# Mutating a minibinder against ComFB

The binder covered a mostly helical surface of the late competence development protein ComFB from Cyanophyceae. This surface combined a hydrophobic patch, a polar stretch rich in acidic residues, and an aromatic C-terminal loop. All structures and binding outcomes described here were computed, not measured.

Target sequence: MFKTVVNLTQQAVISEIENVLDAYPCHPYQKAFAIPDLRQELIAYVLNRIPCVYSVVDNERKAILLNYQLPSAQQQIQLENLIHQGIYAILQEKSDWVNRHLPEATQCSVEPSHWFG

Starting binder sequence: SEAEELFQDLLALLRQNSHKLRARYPMISKKKVEEIYEKFKKKAVKRYNEILREKGSVSTAEILEILRVMRRYIVRAYRRLRAEEERRRRGQ

The predicted pose of the binder on its target:
């Protein structure tokens, strides 16, 4: 059993993006960031602008449990603001690309899972 | 089993985190936090047991997905309550 370094910030960013986008209109926001390339750009945008938090763990179970810890209330505000900034910046930069690649689909207000509603 | 232990540990952690979220959502009472948690825990346990019945085991990836979705719904519920309180105070 080896000690390993885990990045606690990446999972928090991914989860918070889901939560912030839930409050956005389906078109163009939720549809745009359902595109994998744009989702990855948003994740990278946020991770490049927030200090990452790392921890050392000595087993996989602890690593999983640590990745489920919530950021502090202050960090959540910071994450929320950065996500809003990233959404705006990416759509502003790629508006023409998004308009060409975002069809008139009706699928936007999908529950995160069909078993949970 | 190891899977059941992980699932229960993550549920307990999510319960603790749900209470910590009151710092961000102070209008939500401790009682309301427990009500929201228990509502979504019932659904998460149901899903865990469905997978167990269908496959005989539940993978770590499936456990993490269940808890990710549960957390997402809890946060959505909190955000709705905060928005309702903000509208009430503005008189809208």
């Amino acid at each position: 059993m080896f000690k390993t370094v885990v990045n606690l910030t990446q999972q928090a960013v991914i989860s918070e993006i889901e939560n912030v986008l839930d409050a956005y209109p389906c078109h163009p926001y939720q549809k745009a960031f359902a595109i994998p390339d744009l989702r990855q750009e948003l994740i990278a945008y946020v991770l490049n602008r927030i200090p990452c938090v790392y921890s050392v763990v000595d087993n996989e179970r602890k690593a999983i449990l640590l990745n489920y810890q919530l950021p502090s209330a202050q960090q959540q505000i910071q994450l929320e603001n950065l996500i809003h900034q990233g959404i705006y910046a990416i759509l502003q930069e790629k508006s023409d690309w998004v308009n060409r690649h975002l069809p008139e689909a009706t699928q936007c207000s999908v529950e995160p899972s069909h078993w949970f509603g | 089993s190891e899977a059941e232990e992980l699932f229960q540990d993550l549920l307990a952690l999510l319960r603790q985190n749900s209470h910590k979220l009151r710092a961000r959502y102070p209008m939500i009472s401790k009682k309301k936090v427990e009500e929201i948690y228990e509502k979504f825990k019932k659904k998460a346990v149901k899903r865990y047991n469905e997978i167990l019945r269908e496959k005989g085991s539940v993978s770590t990836a499936e456990i993490l997905e269940i808890l990710r979705v549960m957390r997402r719904y809890i946060v959505r519920a909190y955000r709705r309550l905060r928005a309702e309180e903000e509208r009430r105070r503005r008189g809208q």

Helix 1 of the 92-residue binder lay along target R61, I64, L65, Y68 and L70. Helix 2 met target W115 and F116, while helix 3 touched both regions and reached target E18, N19 and D22. Each step was compared with the parent sequence, meaning the best design up to that point.

## Step 1: L6W/L13M

Swapped into the parent sequence, L6W/L13M impaired predicted binding. Binder L6 had rested against target R61 and I64, and binder L13 against target Y68. The variant could not be placed reliably, so crowding by the bulky tryptophan was only a possible explanation. Both leucines stayed.

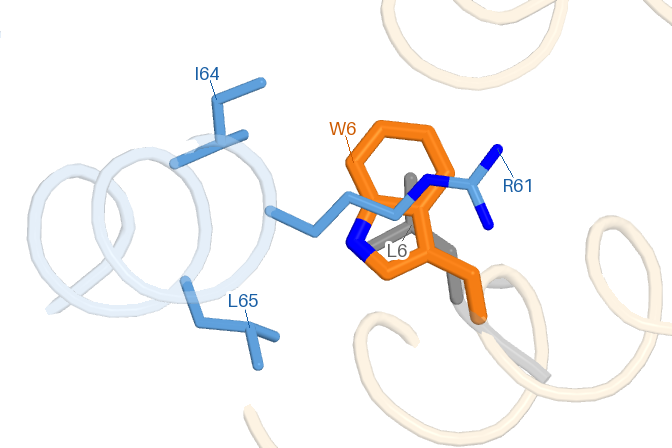
L6W beside target R61, I64 and L65, with the old side chain gray, the new one orange and target residues blue. In every panel, a dashed line is a polar contact in that particular model; only those that persist from model to model count as bonds in the text.

## Step 2: R47D/L64F

Modelling suggested that R47D/L64F severely hindered recognition of the target. Binder R47 had lain against target W115, and binder L64 against target Y68. Aspartate shortened the first side chain and reversed its charge, while phenylalanine enlarged the second. No dependable complex emerged to show which mattered, and the pair was dropped.

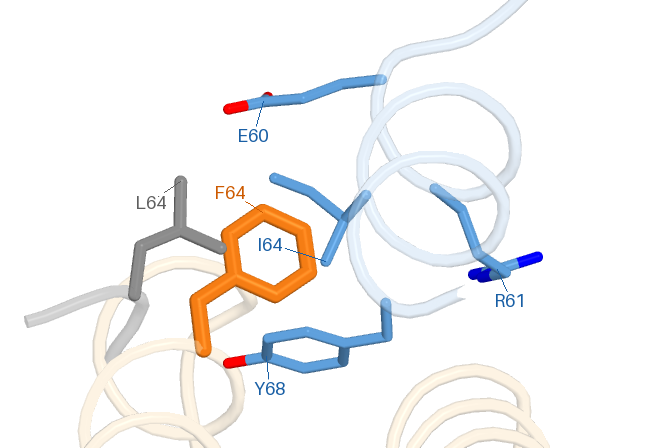
L64F near target E60, R61, I64 and Y68.

## Step 3: R24Y/R79E

Predicted engagement of the target waned with R24Y/R79E. Both binder arginines had formed salt bridges with target E80, and R79 had also hydrogen-bonded to the backbone of target N19. The new arrangement was uncertain, but removing two positive charges and adding a negative one plausibly suited this acidic surface poorly. The parent sequence stood.

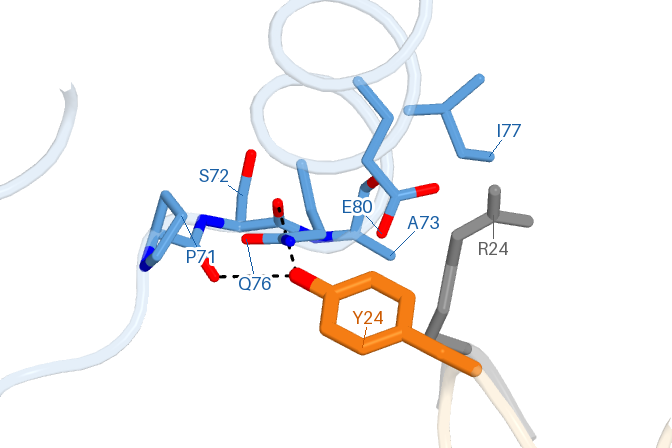
R24Y near target A73, Q76, I77 and E80.

## Step 4: L67P/M70R

The L67P/M70R variant was predicted to engage the target far less strongly than the parent sequence, and was discarded. Binder L67 and M70 had touched target Y68 and F116, respectively. Proline disrupts helical hydrogen bonding and arginine is costly to bury, so either could have been responsible, although the variant's contacts remained unresolved.

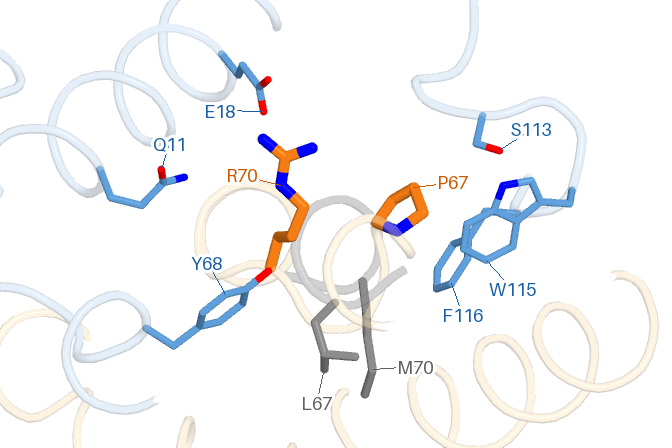
L67P/M70R laid onto the earlier design's pose, with target Y68, W115 and F116.

## Step 5: R79N

The computed consequence of R79N was essentially preserved binding. The shorter asparagine only grazed target N19, giving up the hydrogen bond to its backbone and the salt bridge to target E80. Those contacts therefore seemed dispensable, as polar contacts competing with water often are. With no gain, the mutation was not kept.

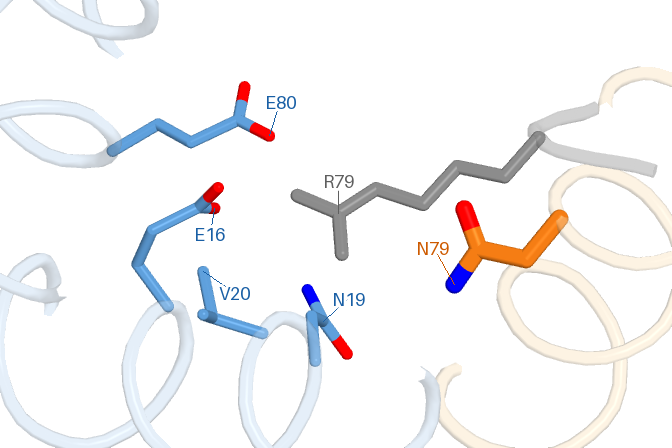
R79N with target E16, N19, V20 and E80.

## Step 6: D9E

For D9E, predicted affinity held steady. Like the aspartate, glutamate paired with target R61 and leaned on target L65. The site apparently accepted either length of acidic side chain, and binder D9 remained.

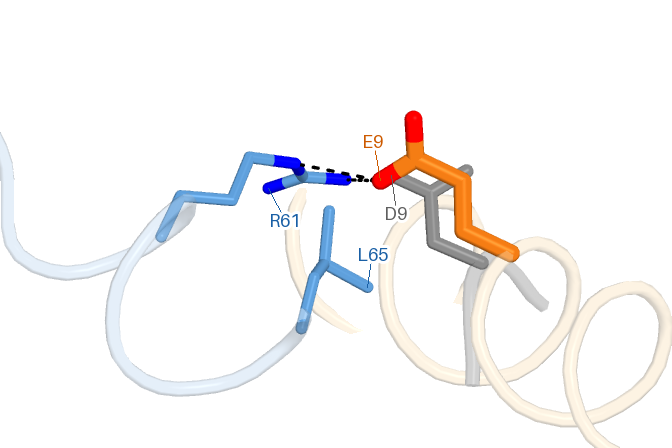
D9E beside target R61 and L65.

## Step 7: F40Y

Introduced into the parent sequence, F40Y boosted predicted binding. Both rings sat against target F116, and the added hydroxyl made no evident hydrogen bond to the target. Elsewhere, binder R24 gained contacts with target E16 and Q76, while helix 3 lost some with target E18 and N19. These mixed shifts did not clearly explain the gain. F40Y was carried forward.

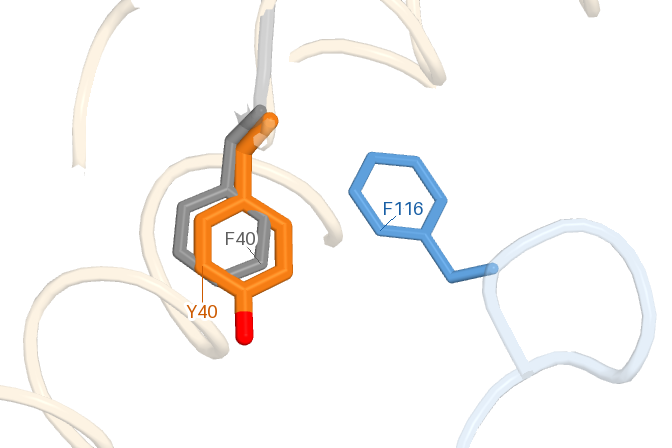
F40Y next to target F116.

## Step 8: L6F

The model suggested that L6F hindered recognition of the target. Phenylalanine kept the leucine's contacts with target R61 and I64 and added L65. However, binder D9 lost its salt bridge to target R61, and binder L10 lost touch with target I64. The larger ring seemed to gain contact at its neighbours' expense, and leucine was retained.

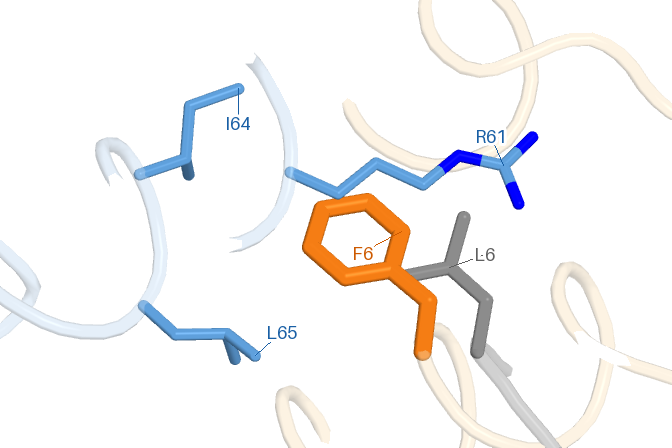
L6F with target R61, I64 and L65.

## Step 9: D9E/Y73N

Modelled engagement persisted almost unchanged with D9E/Y73N. Binder E9 maintained the salt bridge to target R61, while binder N73 still touched target F116 but no longer reached P112. Since D9E alone had been neutral, position 73 appeared not to require an aromatic ring. Neither mutation was adopted at this step.

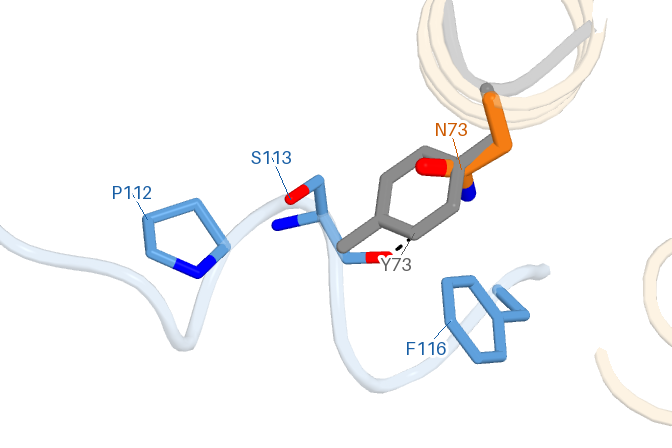
Y73N near target P112, S113 and F116.

## Step 10: L6F/L13F

In the predictions, L6F/L13F engaged the target far less strongly than the parent sequence. Binder L6 had covered target R61 and I64, and binder L13 target L65 and Y68, but the variant gave no trustworthy placement. The loss exceeded that of L6F alone, suggesting that a second ring compounded the crowding along helix 1. Both were rejected.

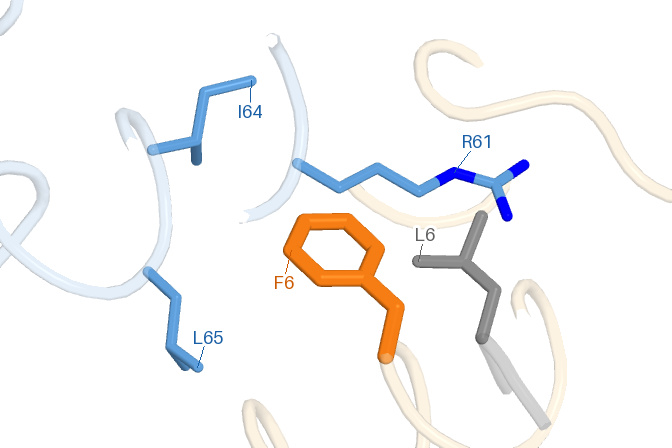
L6F, from the L6F/L13F pair, beside target R61, I64 and L65.

## Step 11: E2K/I66V

E2K/I66V left predicted binding about the same. Binder E2 had only brushed target R61, and lysine found no lasting partner, so there was probably little to lose. Binder V66, smaller than isoleucine but still branched and hydrophobic, kept the contact with target W115. The parent sequence was unchanged.

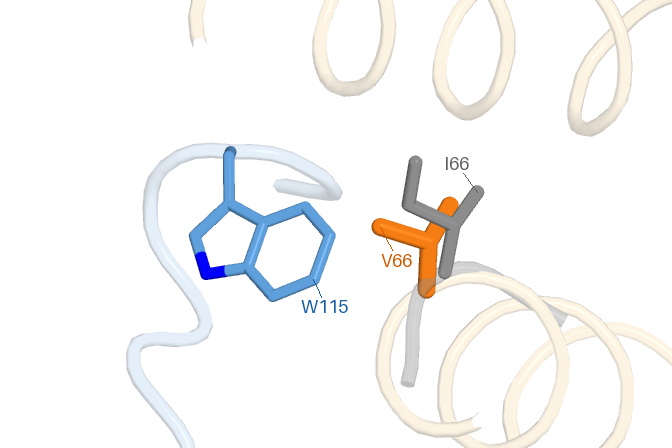
I66V next to target W115.

## Step 12: Y40A/L64S

For Y40A/L64S, predicted affinity declined. Binder Y40 had met target F116, while binder L64 had both packing and a backbone hydrogen bond with target Y68. The small replacements presumably offered these rings too little surface, though the complex was too uncertain to confirm this. The pair was set aside.

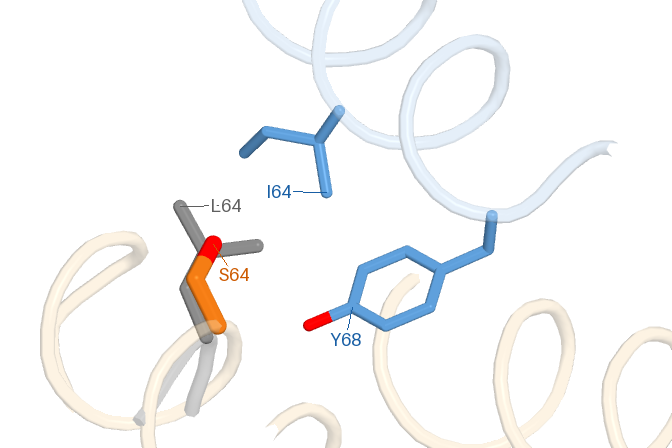
L64S near target I64 and Y68.

## Step 13: Y73F/V75L

Placed in the parent sequence, Y73F/V75L greatly boosted predicted binding. The direct partners stayed the same: target P112 and F116 for binder F73, and target N19 for binder L75. Nearby, binder R71 gained a salt bridge to target E16, while several other salt bridges disappeared.

Leucine favors helices more than valine does, and phenylalanine is less polar than tyrosine. Either property could have helped, but neither mutation was tested alone. Both joined F40Y in the parent sequence.

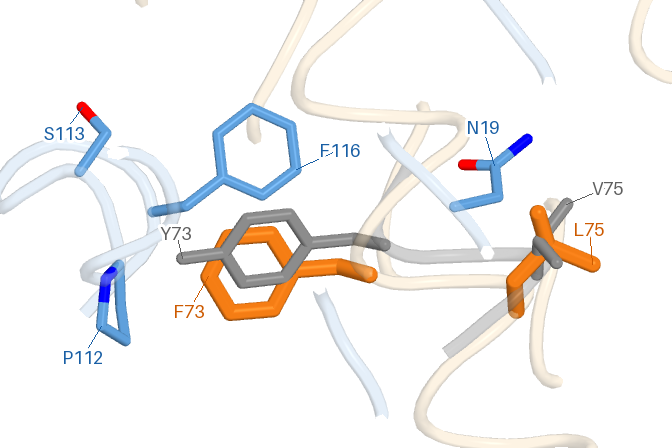
Y73F/V75L with target N19, P112, S113 and F116.

## Step 14: D9W/V69Y

Modelling indicated that D9W/V69Y sharply hindered recognition. Binder W9 touched target L65 but could not replace the salt bridge to target R61. Binder Y69 kept the valine's contacts with target W115 and F116 and added E111 and P112, yet binder K43 lost its hydrogen bond to the target F116 backbone. The extra packing apparently failed to repay the lost polar contacts, and the pair was discarded.

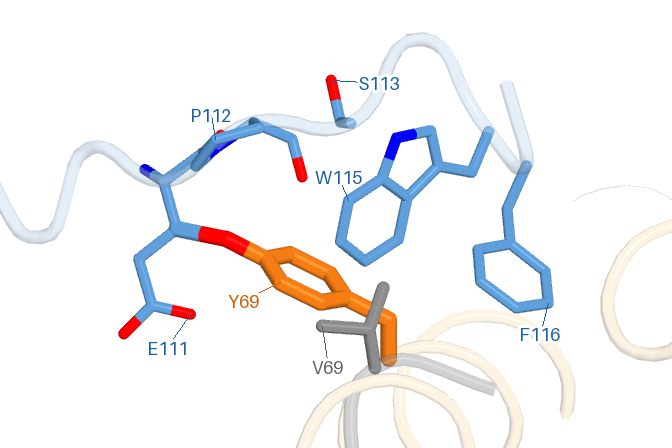
V69Y among target E111, P112, W115 and F116.

## Step 15: L13I

Predicted engagement persisted at about the same level with L13I. Isoleucine preserved the contacts with target L65 and Y68 and also reached Q69, while binder L6 lost contact with target I64. A hydrophobic side chain of equal size seemed sufficient here, and leucine stayed.

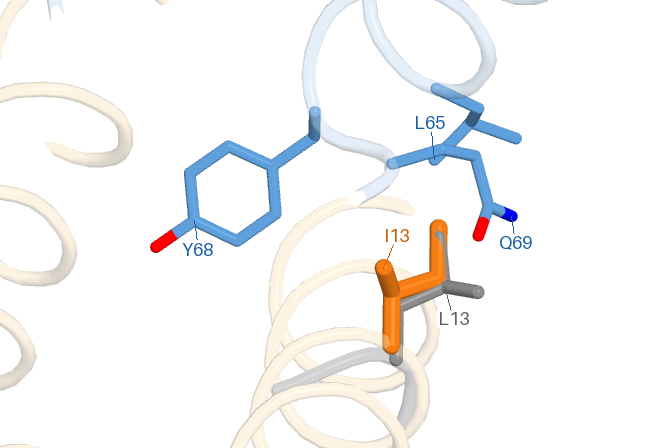
L13I beside target L65, Y68 and Q69.

## Step 16: L14Q/F73N

The L14Q/F73N variant was predicted to engage the target more strongly than the parent sequence. Binder Q14 kept the leucine's packing against target Y68 and added a hydrogen bond to it. At binder position 73, asparagine left target P112 and F116 and hydrogen-bonded to the backbone of the terminal G117.

Binder Y40 and V69 lost contact with target F116, as did binder I66 with target W115. The new hydrogen bonds may have outweighed these losses, though their separate contributions were unknown. Both mutations were carried forward.

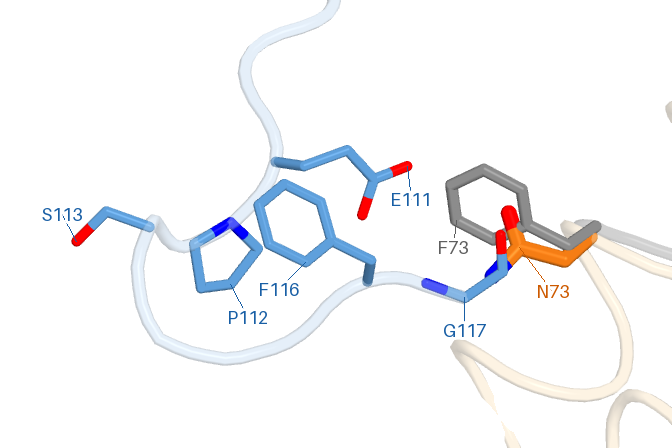
F73N with target E111, P112, F116 and G117.

## Step 17: K20F/R47N

The predicted consequence of K20F/R47N was largely preserved binding. Binder F20 traded the lysine's hydrogen bond to the target L70 backbone for packing against target L70, P71 and S72. Binder N47 lost the arginine's contact with target W115. The changes may have cancelled or each mattered little, and neither was kept.

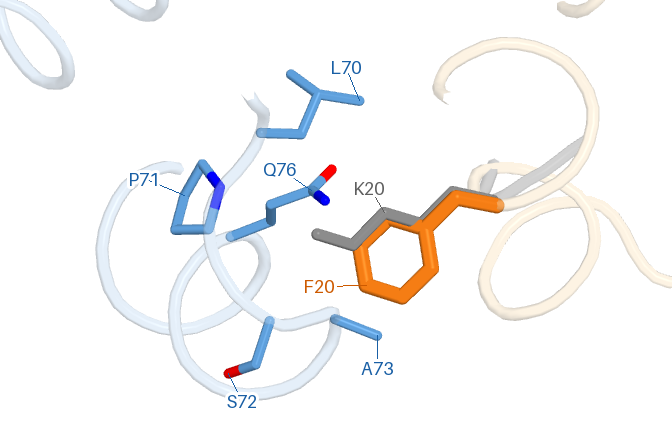
K20F near target L70, P71 and S72.

## The resulting design

The best design came from step 16 and carried L14Q/F40Y/Y73N/V75L relative to the start. It ranked far above the starting sequence in predicted binding, and its interface was modelled with confidence.

Final binder sequence: SEAEELFQDLLALQRQNSHKLRARYPMISKKKVEEIYEKYKKKAVKRYNEILREKGSVSTAEILEILRVMRRNILRAYRRLRAEEERRRRGQ

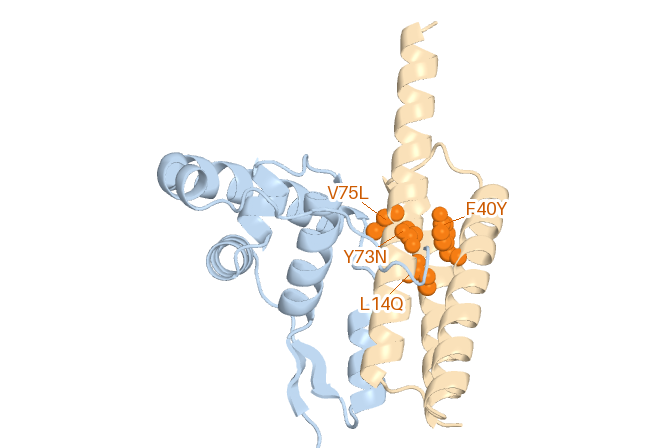
The whole final complex, with the target pale blue, the binder pale orange and the side chains of L14Q/F40Y/Y73N/V75L as orange spheres.

## What ComFB wanted from a binder

Over the target's hydrophobic patch of I64, L65, Y68 and L70, the predictions favored medium-sized aliphatic side chains, supplied by binder L6, L10, L13, L21 and L67. Polar partners bordered them: an acid at binder position 9 for target R61, binder Q14 for target Y68, and binder N17 for the neighbouring target backbone.

At the target's C-terminal loop, the favored design placed binder V69 against target W115, and binder Y40 and N73 against target G117. Tyrosine outperformed phenylalanine at position 40, the only gain isolated to one mutation, whereas position 73 accepted either a ring or an amide. Along the polar stretch, binder L75 covered target N19, and binder R68, R72 and R76 complemented target E18, D22 and E111. Binder positions 2, 20, 47, 66 and 79 each tolerated a substitution.

The predictions disfavored aromatic bulk at binder position 6, especially with another ring at 13. Other warnings came only from paired mutations: proline and a new charge at 67 and 70, large rings at 9 and 69, small residues at 40 and 64, an acid at 47 with a ring at 64, and loss of both arginines at 24 and 79. Overall, they favored well-fitting hydrophobic side chains edged by matched charges and hydrogen bonds over larger side chains that merely touched more of the target.